User: The target is an ArsR family transcriptional regulator from Methylococcaceae, possibly just one domain of it.

Target sequence: MTKQIDLAAEIRRLHLLKTLQVASGYRASADLLKMALQNMGDAAPTSVIKADLAWLEQLGLVSTTEHSGMTIALLRNEGVDVASGTSVVPGIARAQPE

Starting binder, a 71-residue minibinder: SEELRAEAASLKEQIRKTHKKYMEKLMKYLEENGDDVDEDSPEAKEIRALFRELRELLADYFRTEAELEAQ

In silico complex, binder last:
């Protein structure tokens, strides 16, 4: 039970980073991230996505700002390495190297 | 497959162009109207159309990426 929940969160976090990686300027709103997760079959409520972004920000992989009520995430250089599979971080699924 | 890599690169470029346009229009709309959204306005309709376009492009992109990983 706990391992399945951890794996789902690890995959979701990787998908967040990968969506930011393809976004213009490496930044995207939480709404766009939510839509991307829905497309990938691991939909999550906004509160879960914001918690993931805060967790990723605490690790220095993203930064977040608020703009007109929107949460906007920016992928940092360290986050690019994780999204591409160059680096591995516990709590995030391992990307296949590109 | 070089065909799949070319398709993924093309989709990535389209995503970035469409996303940039979406964000520019959304930010301009919010600056001009605050949080009061008129969903029937031409501007709001265009912003939603761009969001729907992004949905399609992202779905295509990640499907193509999954095919590359399977090879």
């Amino acid at each position: 039970m706990t391992k399945q929940i951890d794996l789902a969160a690890e995959i979701r976090r990787l998908h967040l980073l990968k969506t930011l990686q393809v976004a213009s300027g490496y930044r995207a709103s939480a709404d766009l991230l939510k839509m991307a997760l829905q497309n990938m079959g691991d939909a999550a409520p906004t509160s879960v996505i914001k918690a993931d972004l805060a967790w990723l920000e605490q690790l220095g992989l993203v930064s977040t700002t608020e703009h007109s009520g929107m949460t906007i995430a920016l992928l940092r250089n360290e986050g690019v390495d994780v999204a591409s599979g160059t680096s591995v971080v516990p709590g995030i699924a391992r990307a296949q190297p590109e | 497959s070089e065909e799949l890599r070319a398709e993924a690169a093309s989709l990535k470029e389209q995503i970035r162009k469409t996303h940039k346009k979406y964000m520019e229009k959304l930010m301009k709309y919010l600056e001009e109207n605050g949080d009061d959204v008129d969903e029937d306005s031409p501007e709001a309709k265009e912003i939603r159309a761009l969001f729907r376009e992004l949905r399609e492009l992202l779905a295509d992109y990640f499907r193509t990426e999954a095919e590359l990983e399977a090879q």

What does the site look like?

Model: The binder's two helices lie across a largely nonpolar patch of target helices, including V22, L32, M35 and M40, and reach nearby loops and strands at S24, H67 and M70. All structures and effects here come from computation, not experiment.

User: In the first round, is binding impaired by the binder swap L68I?

Model: No, it's predicted to be preserved. Neither leucine nor isoleucine at this helix 2 position keeps in contact with the target. The starting sequence remains the working design.

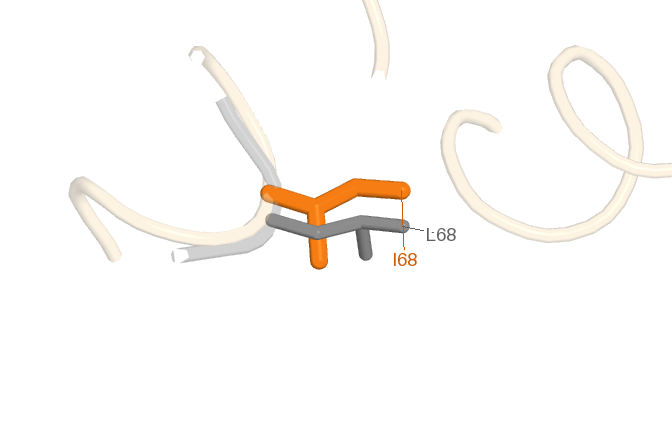
Binder swap L68I, with the old side chain gray and the new one orange; target residues, blue in these close-ups, are too distant to appear. These views use one predicted model apiece and draw its polar contacts as dashes; a bond that most other predictions lack is treated as absent in the text.

User: Label the H19V, M27E, L58N variant as gain, loss or neutral.

Model: A large predicted loss, so it's dropped. Binder H19 hydrogen-bonds to the target's S24 backbone, while binder M27 rests against target H67, M70 and I72, and binder L58 against target M35. The variant has no reliable docking arrangement. Making two greasy contacts charged or polar plausibly hurts, but the swaps can't be separated.

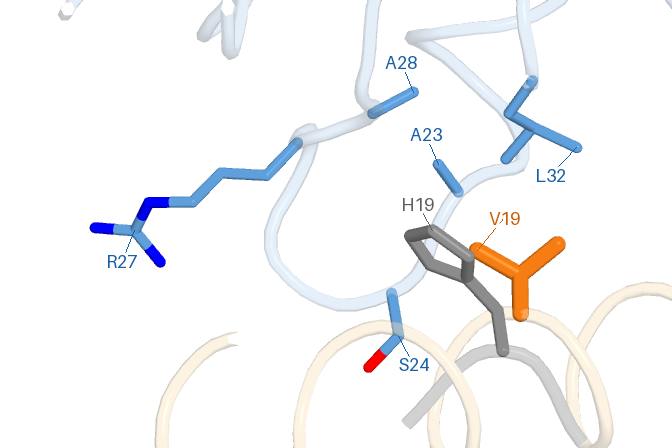
Binder swap H19V with target A23, S24, R27, A28 and L32.

User: Is binding gained or reduced with E65Y?

Model: Greatly reduced, by prediction. Binder E65, on helix 2, sits near the like charge of target E98. Tyrosine removes that pairing and both touches and hydrogen-bonds to target K18. That sounds favorable, so the contacts don't explain the loss. E65 stays.

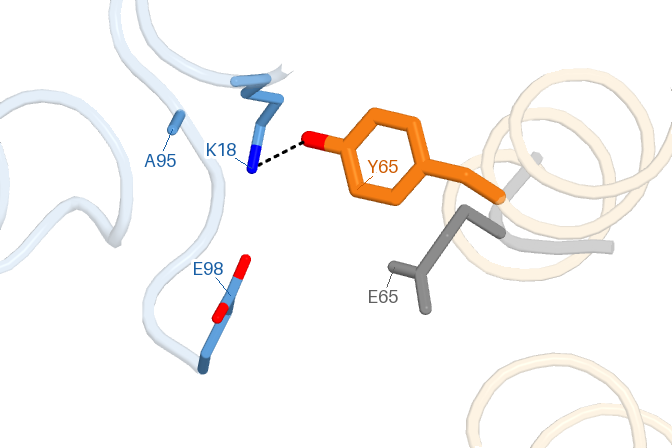
Binder swap E65Y with target K18, A95 and E98.

User: Is F62L likely to hurt the interaction?

Model: Yes, it's predicted to hurt badly and isn't kept. Binder F62, on helix 2, lies against target K18 and M40. With leucine, the binder can't be placed with confidence. Leucine is hydrophobic too, so the ring's size or flat face probably matters.

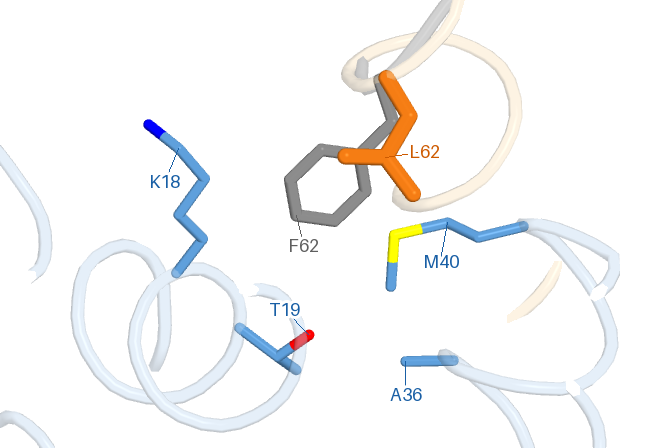
Binder swap F62L, with the variant laid onto the earlier design's pose, beside target K18, T19, A36 and M40.

User: Can you tell me whether L58E, E65Q and E69Q together improve or worsen binding?

Model: They worsen predicted binding sharply and are discarded. On helix 2, binder L58 meets target M35, binder E65 is near target E98, and binder E69 touches target Q96. No dependable bound structure emerges afterward. Burying a charge beside methionine could be costly, though position 58 isn't tested alone.

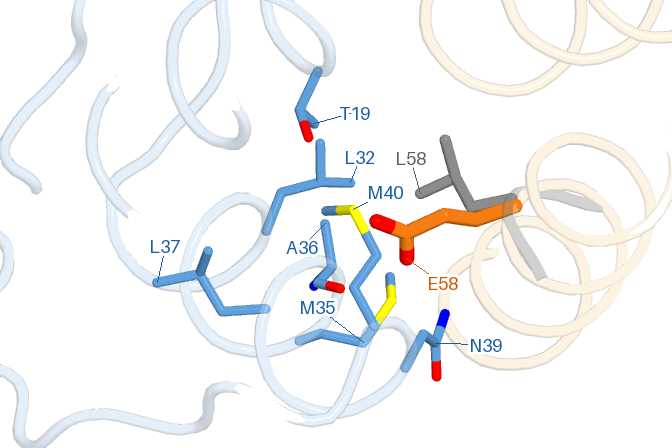
Binder swap L58E, with the variant laid onto the earlier design's pose, near target L32, M35, A36 and M40.

User: Up, down or flat: how does the K21V, D40E, R48M variant affect binding?

Model: Flat, in the prediction, so the working design stands. These positions, in helix 1, the loop and helix 2, have no lasting contact with the target before or after. Elsewhere, binder Y22 gains a hydrogen bond to target S29, while binder L26 and M27 leave target M70, with no clear net effect.

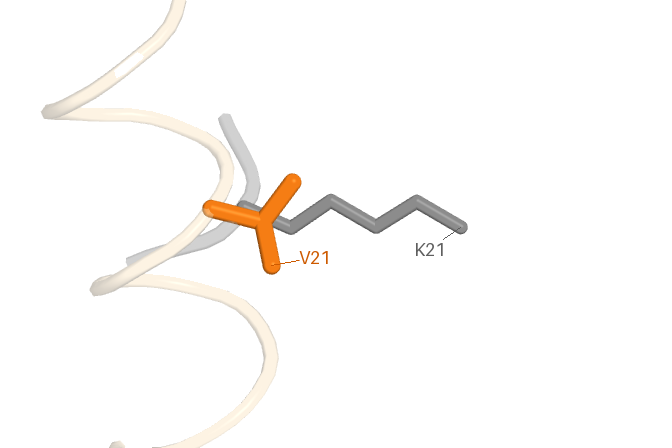
Binder swap K21V, with no target residue near enough to draw.

User: Is binding impaired by R16P, L30I and D35N?

Model: Yes, severely in the model, and they're set aside. Binder R16 hydrogen-bonds to the backbone of target Q21 and V22, binder L30 leans on target S68 and M70, and binder D35 is an uninvolved loop residue. The variant's placement is uncertain. Proline lacks a backbone NH and could disrupt helix 1, though the other swaps may contribute.

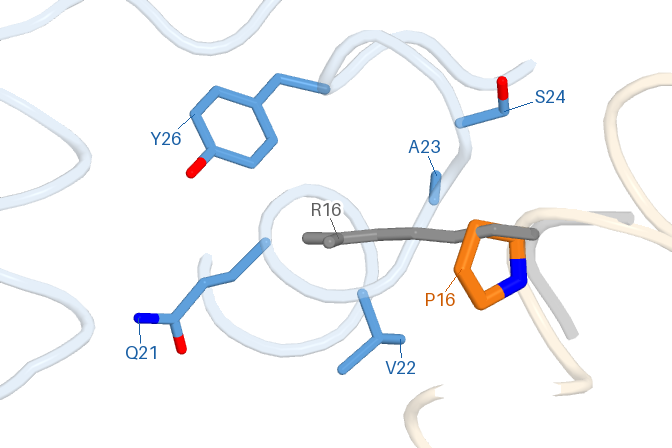
Binder swap R16P with target Q21, V22, S24 and Y26.

User: Is F62V a gain, a loss or neutral?

Model: A large computed loss, so F62 stays. As with leucine, no trustworthy complex forms. Valine is smaller still, which supports the inference that the surface at target K18 and M40 needs more than a modest aliphatic side chain.

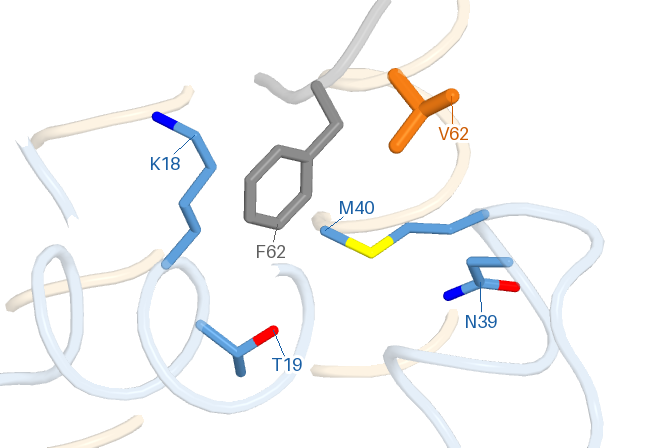
Binder swap F62V with target K18, T19, N39 and M40.

User: Is binding gained or reduced with R16A?

Model: Reduced, the prediction says, and the swap is dropped. The binder's arginine touches target V22 and S24 and hydrogen-bonds to the backbone of target Q21 and V22. Alanine only grazes target S24, and binder H19 shifts away from target L32. Lost reach or lost positive charge may be responsible.

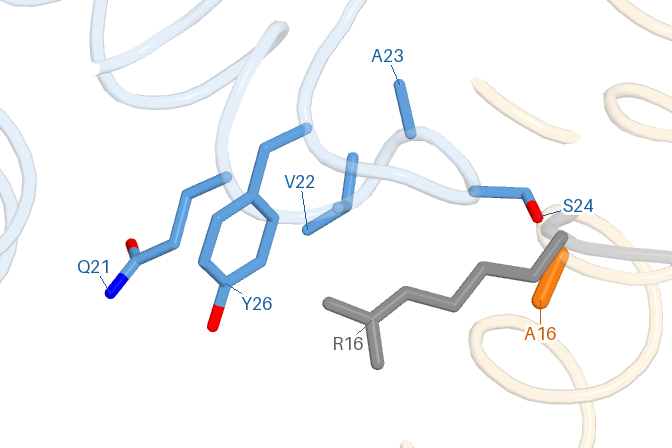
Binder swap R16A with target Q21, V22, A23 and S24.

User: Is H19S likely to hurt the interaction?

Model: No, it's predicted to help, and it enters the working design. Serine keeps the histidine's hydrogen bond to the target's S24 backbone and touches target A23 instead of A28 and L32. Binder Y22 now hydrogen-bonds to target S29, and binder M23 meets target R27 and A28, although binder R16 loses its backbone bonds. A smaller side chain may let helix 1 settle better against the target's strand.

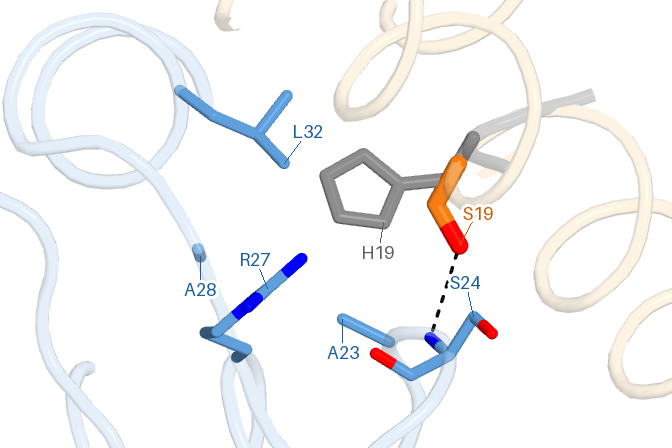
Binder swap H19S with target A23, S24, R27, A28 and L32.

User: Do K20Q, L30F and R55N improve or worsen binding?

Model: They worsen it greatly in the model and aren't kept. Binder position 20 skims target S24 either way. Binder F30 still meets target S68 and M70, but loses leucine's contact with target H67 and its backbone hydrogen bond to target S68. Binder N55, like the arginine, touches target M35 and bonds to target N39, yet binder L58 loses target M35. The fit may suffer on both helices, with no single swap clearly responsible.

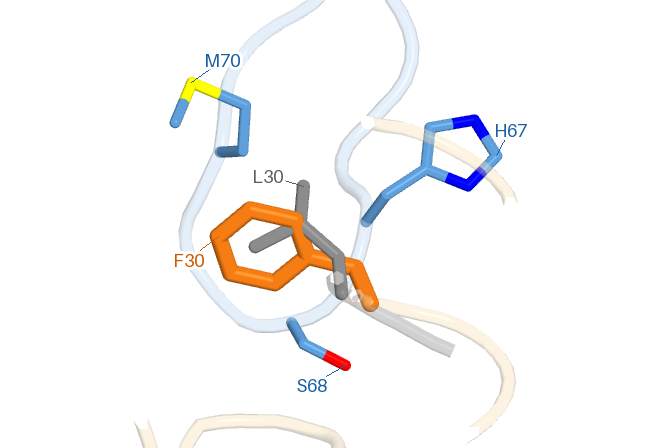
Binder swap L30F with target H67, S68 and M70.

User: Up, down or flat for L26S?

Model: Flat, as computed, leaving the working design unchanged. Binder L26, on helix 1, only brushes target S29, and serine only brushes target M70. Neighboring contacts reshuffle, including loss of the hydrogen bond from binder Y22 to target S29. Position 26 appears peripheral.

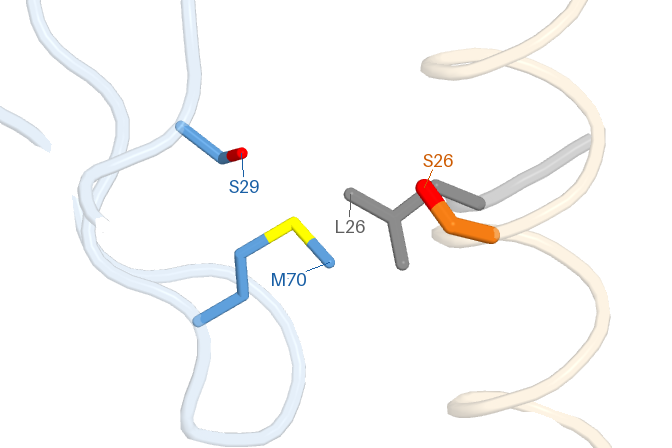
Binder swap L26S with target S29 and M70.

User: Is binding impaired by Y22T?

Model: Yes, it's predicted to be heavily impaired, so Y22 stays. The binder's tyrosine hydrogen-bonds to target S29, whereas threonine makes no consistent contact. Farther along helix 1, contacts with target R27 and I72 and the bond to target S68 disappear. Since the previous round loses the S29 bond harmlessly, the ring's bulk may matter more than its hydroxyl.

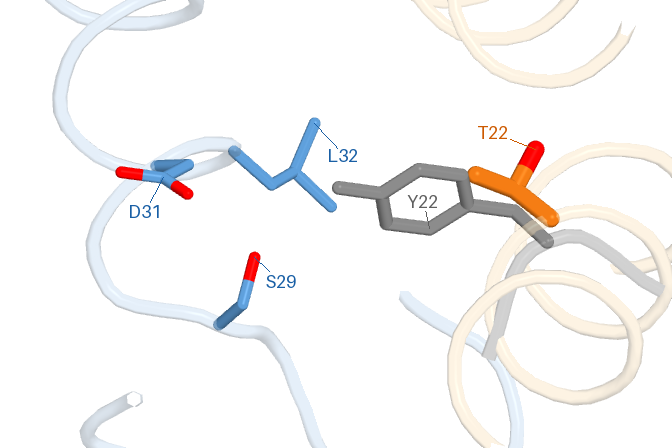
Binder swap Y22T with target S29, D31 and L32.

User: Label Y22F, M27A and L58F together as gain, loss or neutral.

Model: Loss, a large one by prediction, and they're discarded. The swaps remove the hydroxyl that bonds to target S29, trim the side chain touching target H67 and I72, and add bulk beside target M35. No convincing binding position results. Crowding at binder position 58 is one possibility, but none of the swaps is isolated.

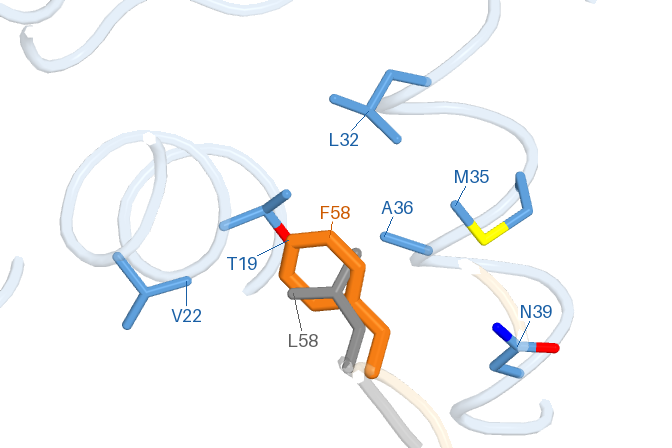
Binder swap L58F with target T19, V22, L32, M35 and A36.

User: Is binding gained or reduced with R16T, K20N and G34A?

Model: Much reduced in the model, so they're dropped. Binder T16 touches target S24 as arginine does, binder N20 contacts it more fully than lysine, and loop position 34 still just grazes target S68. These contacts don't explain the drop. Losing positive charges or a flexible loop glycine might.

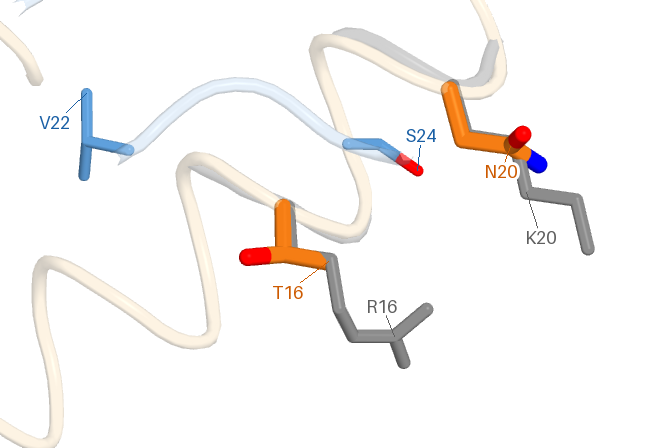
Binder swaps R16T and K20N with target V22 and S24.

User: Is L54M likely to hurt the interaction?

Model: No, the predicted interaction stays about the same, and L54 is retained. Both side chains rest against target L32 from helix 2. Methionine is similar in size and also nonpolar, so it probably fills the same role.

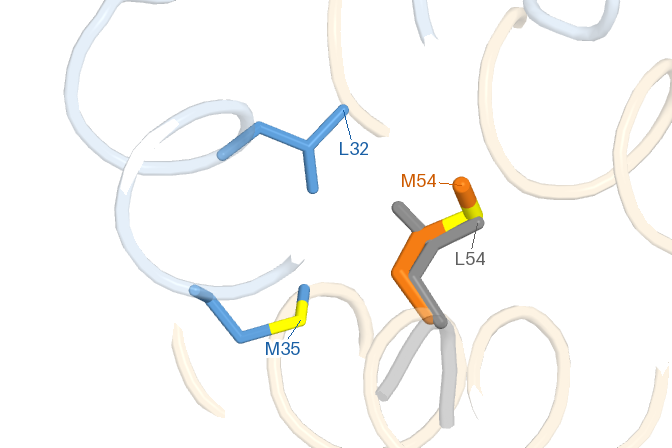
Binder swap L54M with target L32 and M35.

User: Can you tell me whether K17A, M27I and R52E improve or worsen binding?

Model: They improve predicted binding, and all three join the working design. Binder positions 17 and 52 stay clear of the target. Binder I27 only skims target R27 and H67, where methionine lay against target H67 and I72. Meanwhile, binder R16 regains its bonds to the backbone of target Q21 and V22, and binder Y22 meets target L32. Helix 1 may sit better, but no single swap can take the credit.

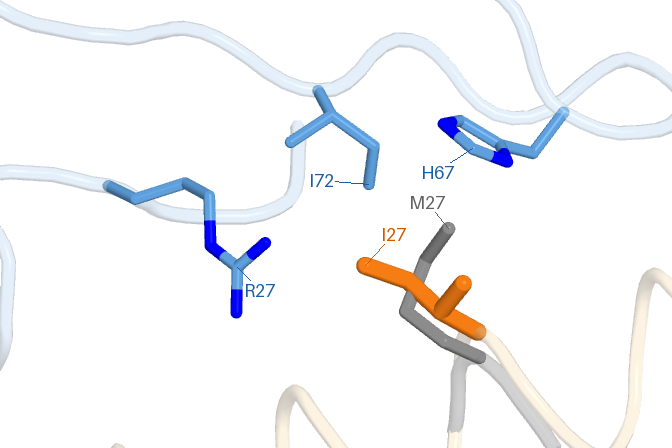
Binder swap M27I with target R27, H67 and I72.

User: Up, down or flat for R16K?

Model: Flat, by prediction, so R16 stays. Lysine keeps the contact with target S24 but not the hydrogen bonds to the backbone of target Q21 and V22. Since alanine does worse in an earlier round, length or positive charge seems more important than those bonds.

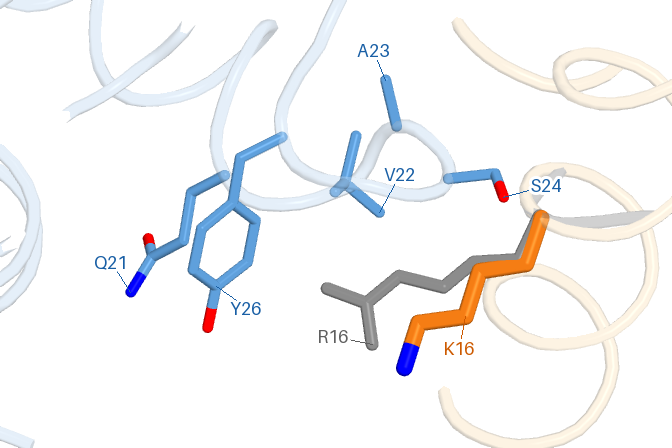
Binder swap R16K with target Q21, V22, A23 and S24.

User: Which design is best overall?

Model: The one carrying K17A, H19S, M27I and R52E. It's predicted to bind far better than the start, with a confidently modelled interface.

Final sequence: SEELRAEAASLKEQIRATSKKYMEKLIKYLEENGDDVDEDSPEAKEIRALFEELRELLADYFRTEAELEAQ

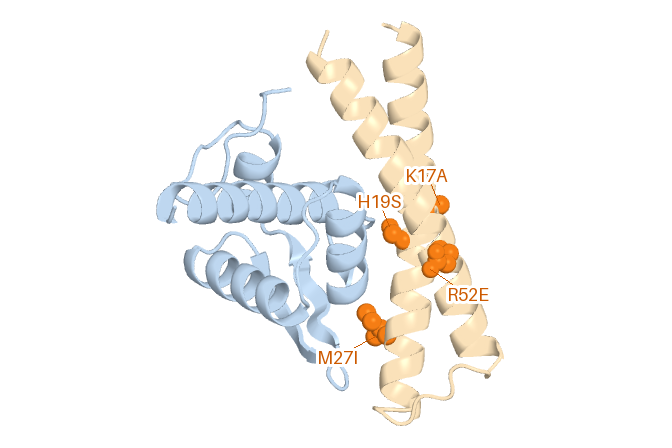
The final complex, with the target pale blue, the binder pale orange and side chains that differ from the start as orange spheres.

User: What does this target want from a binder?

Model: On binder helix 1, the predictions favor a long, positive residue at 16 near target S24, a small serine at 19 bonding to that residue's backbone, and tyrosine at 22 beside target S29 and L32. Binder M23 and L30 cover the target's strands and the loop at S68, while binder K12 and I15 meet target V22.

On helix 2, they favor phenylalanine at 62 against target K18 and M40, and leucine or methionine at 54 against target L32. Binder F51, R55 and L58 gather around target M35. Leucine looks safest at 58, though its replacements all come with other swaps.

The predictions argue against shrinking binder residues 16, 22 or 62, and against tyrosine at 65 despite its new contacts. Binder positions 21, 26, 40, 48 and 68 appear to tolerate the swaps tried.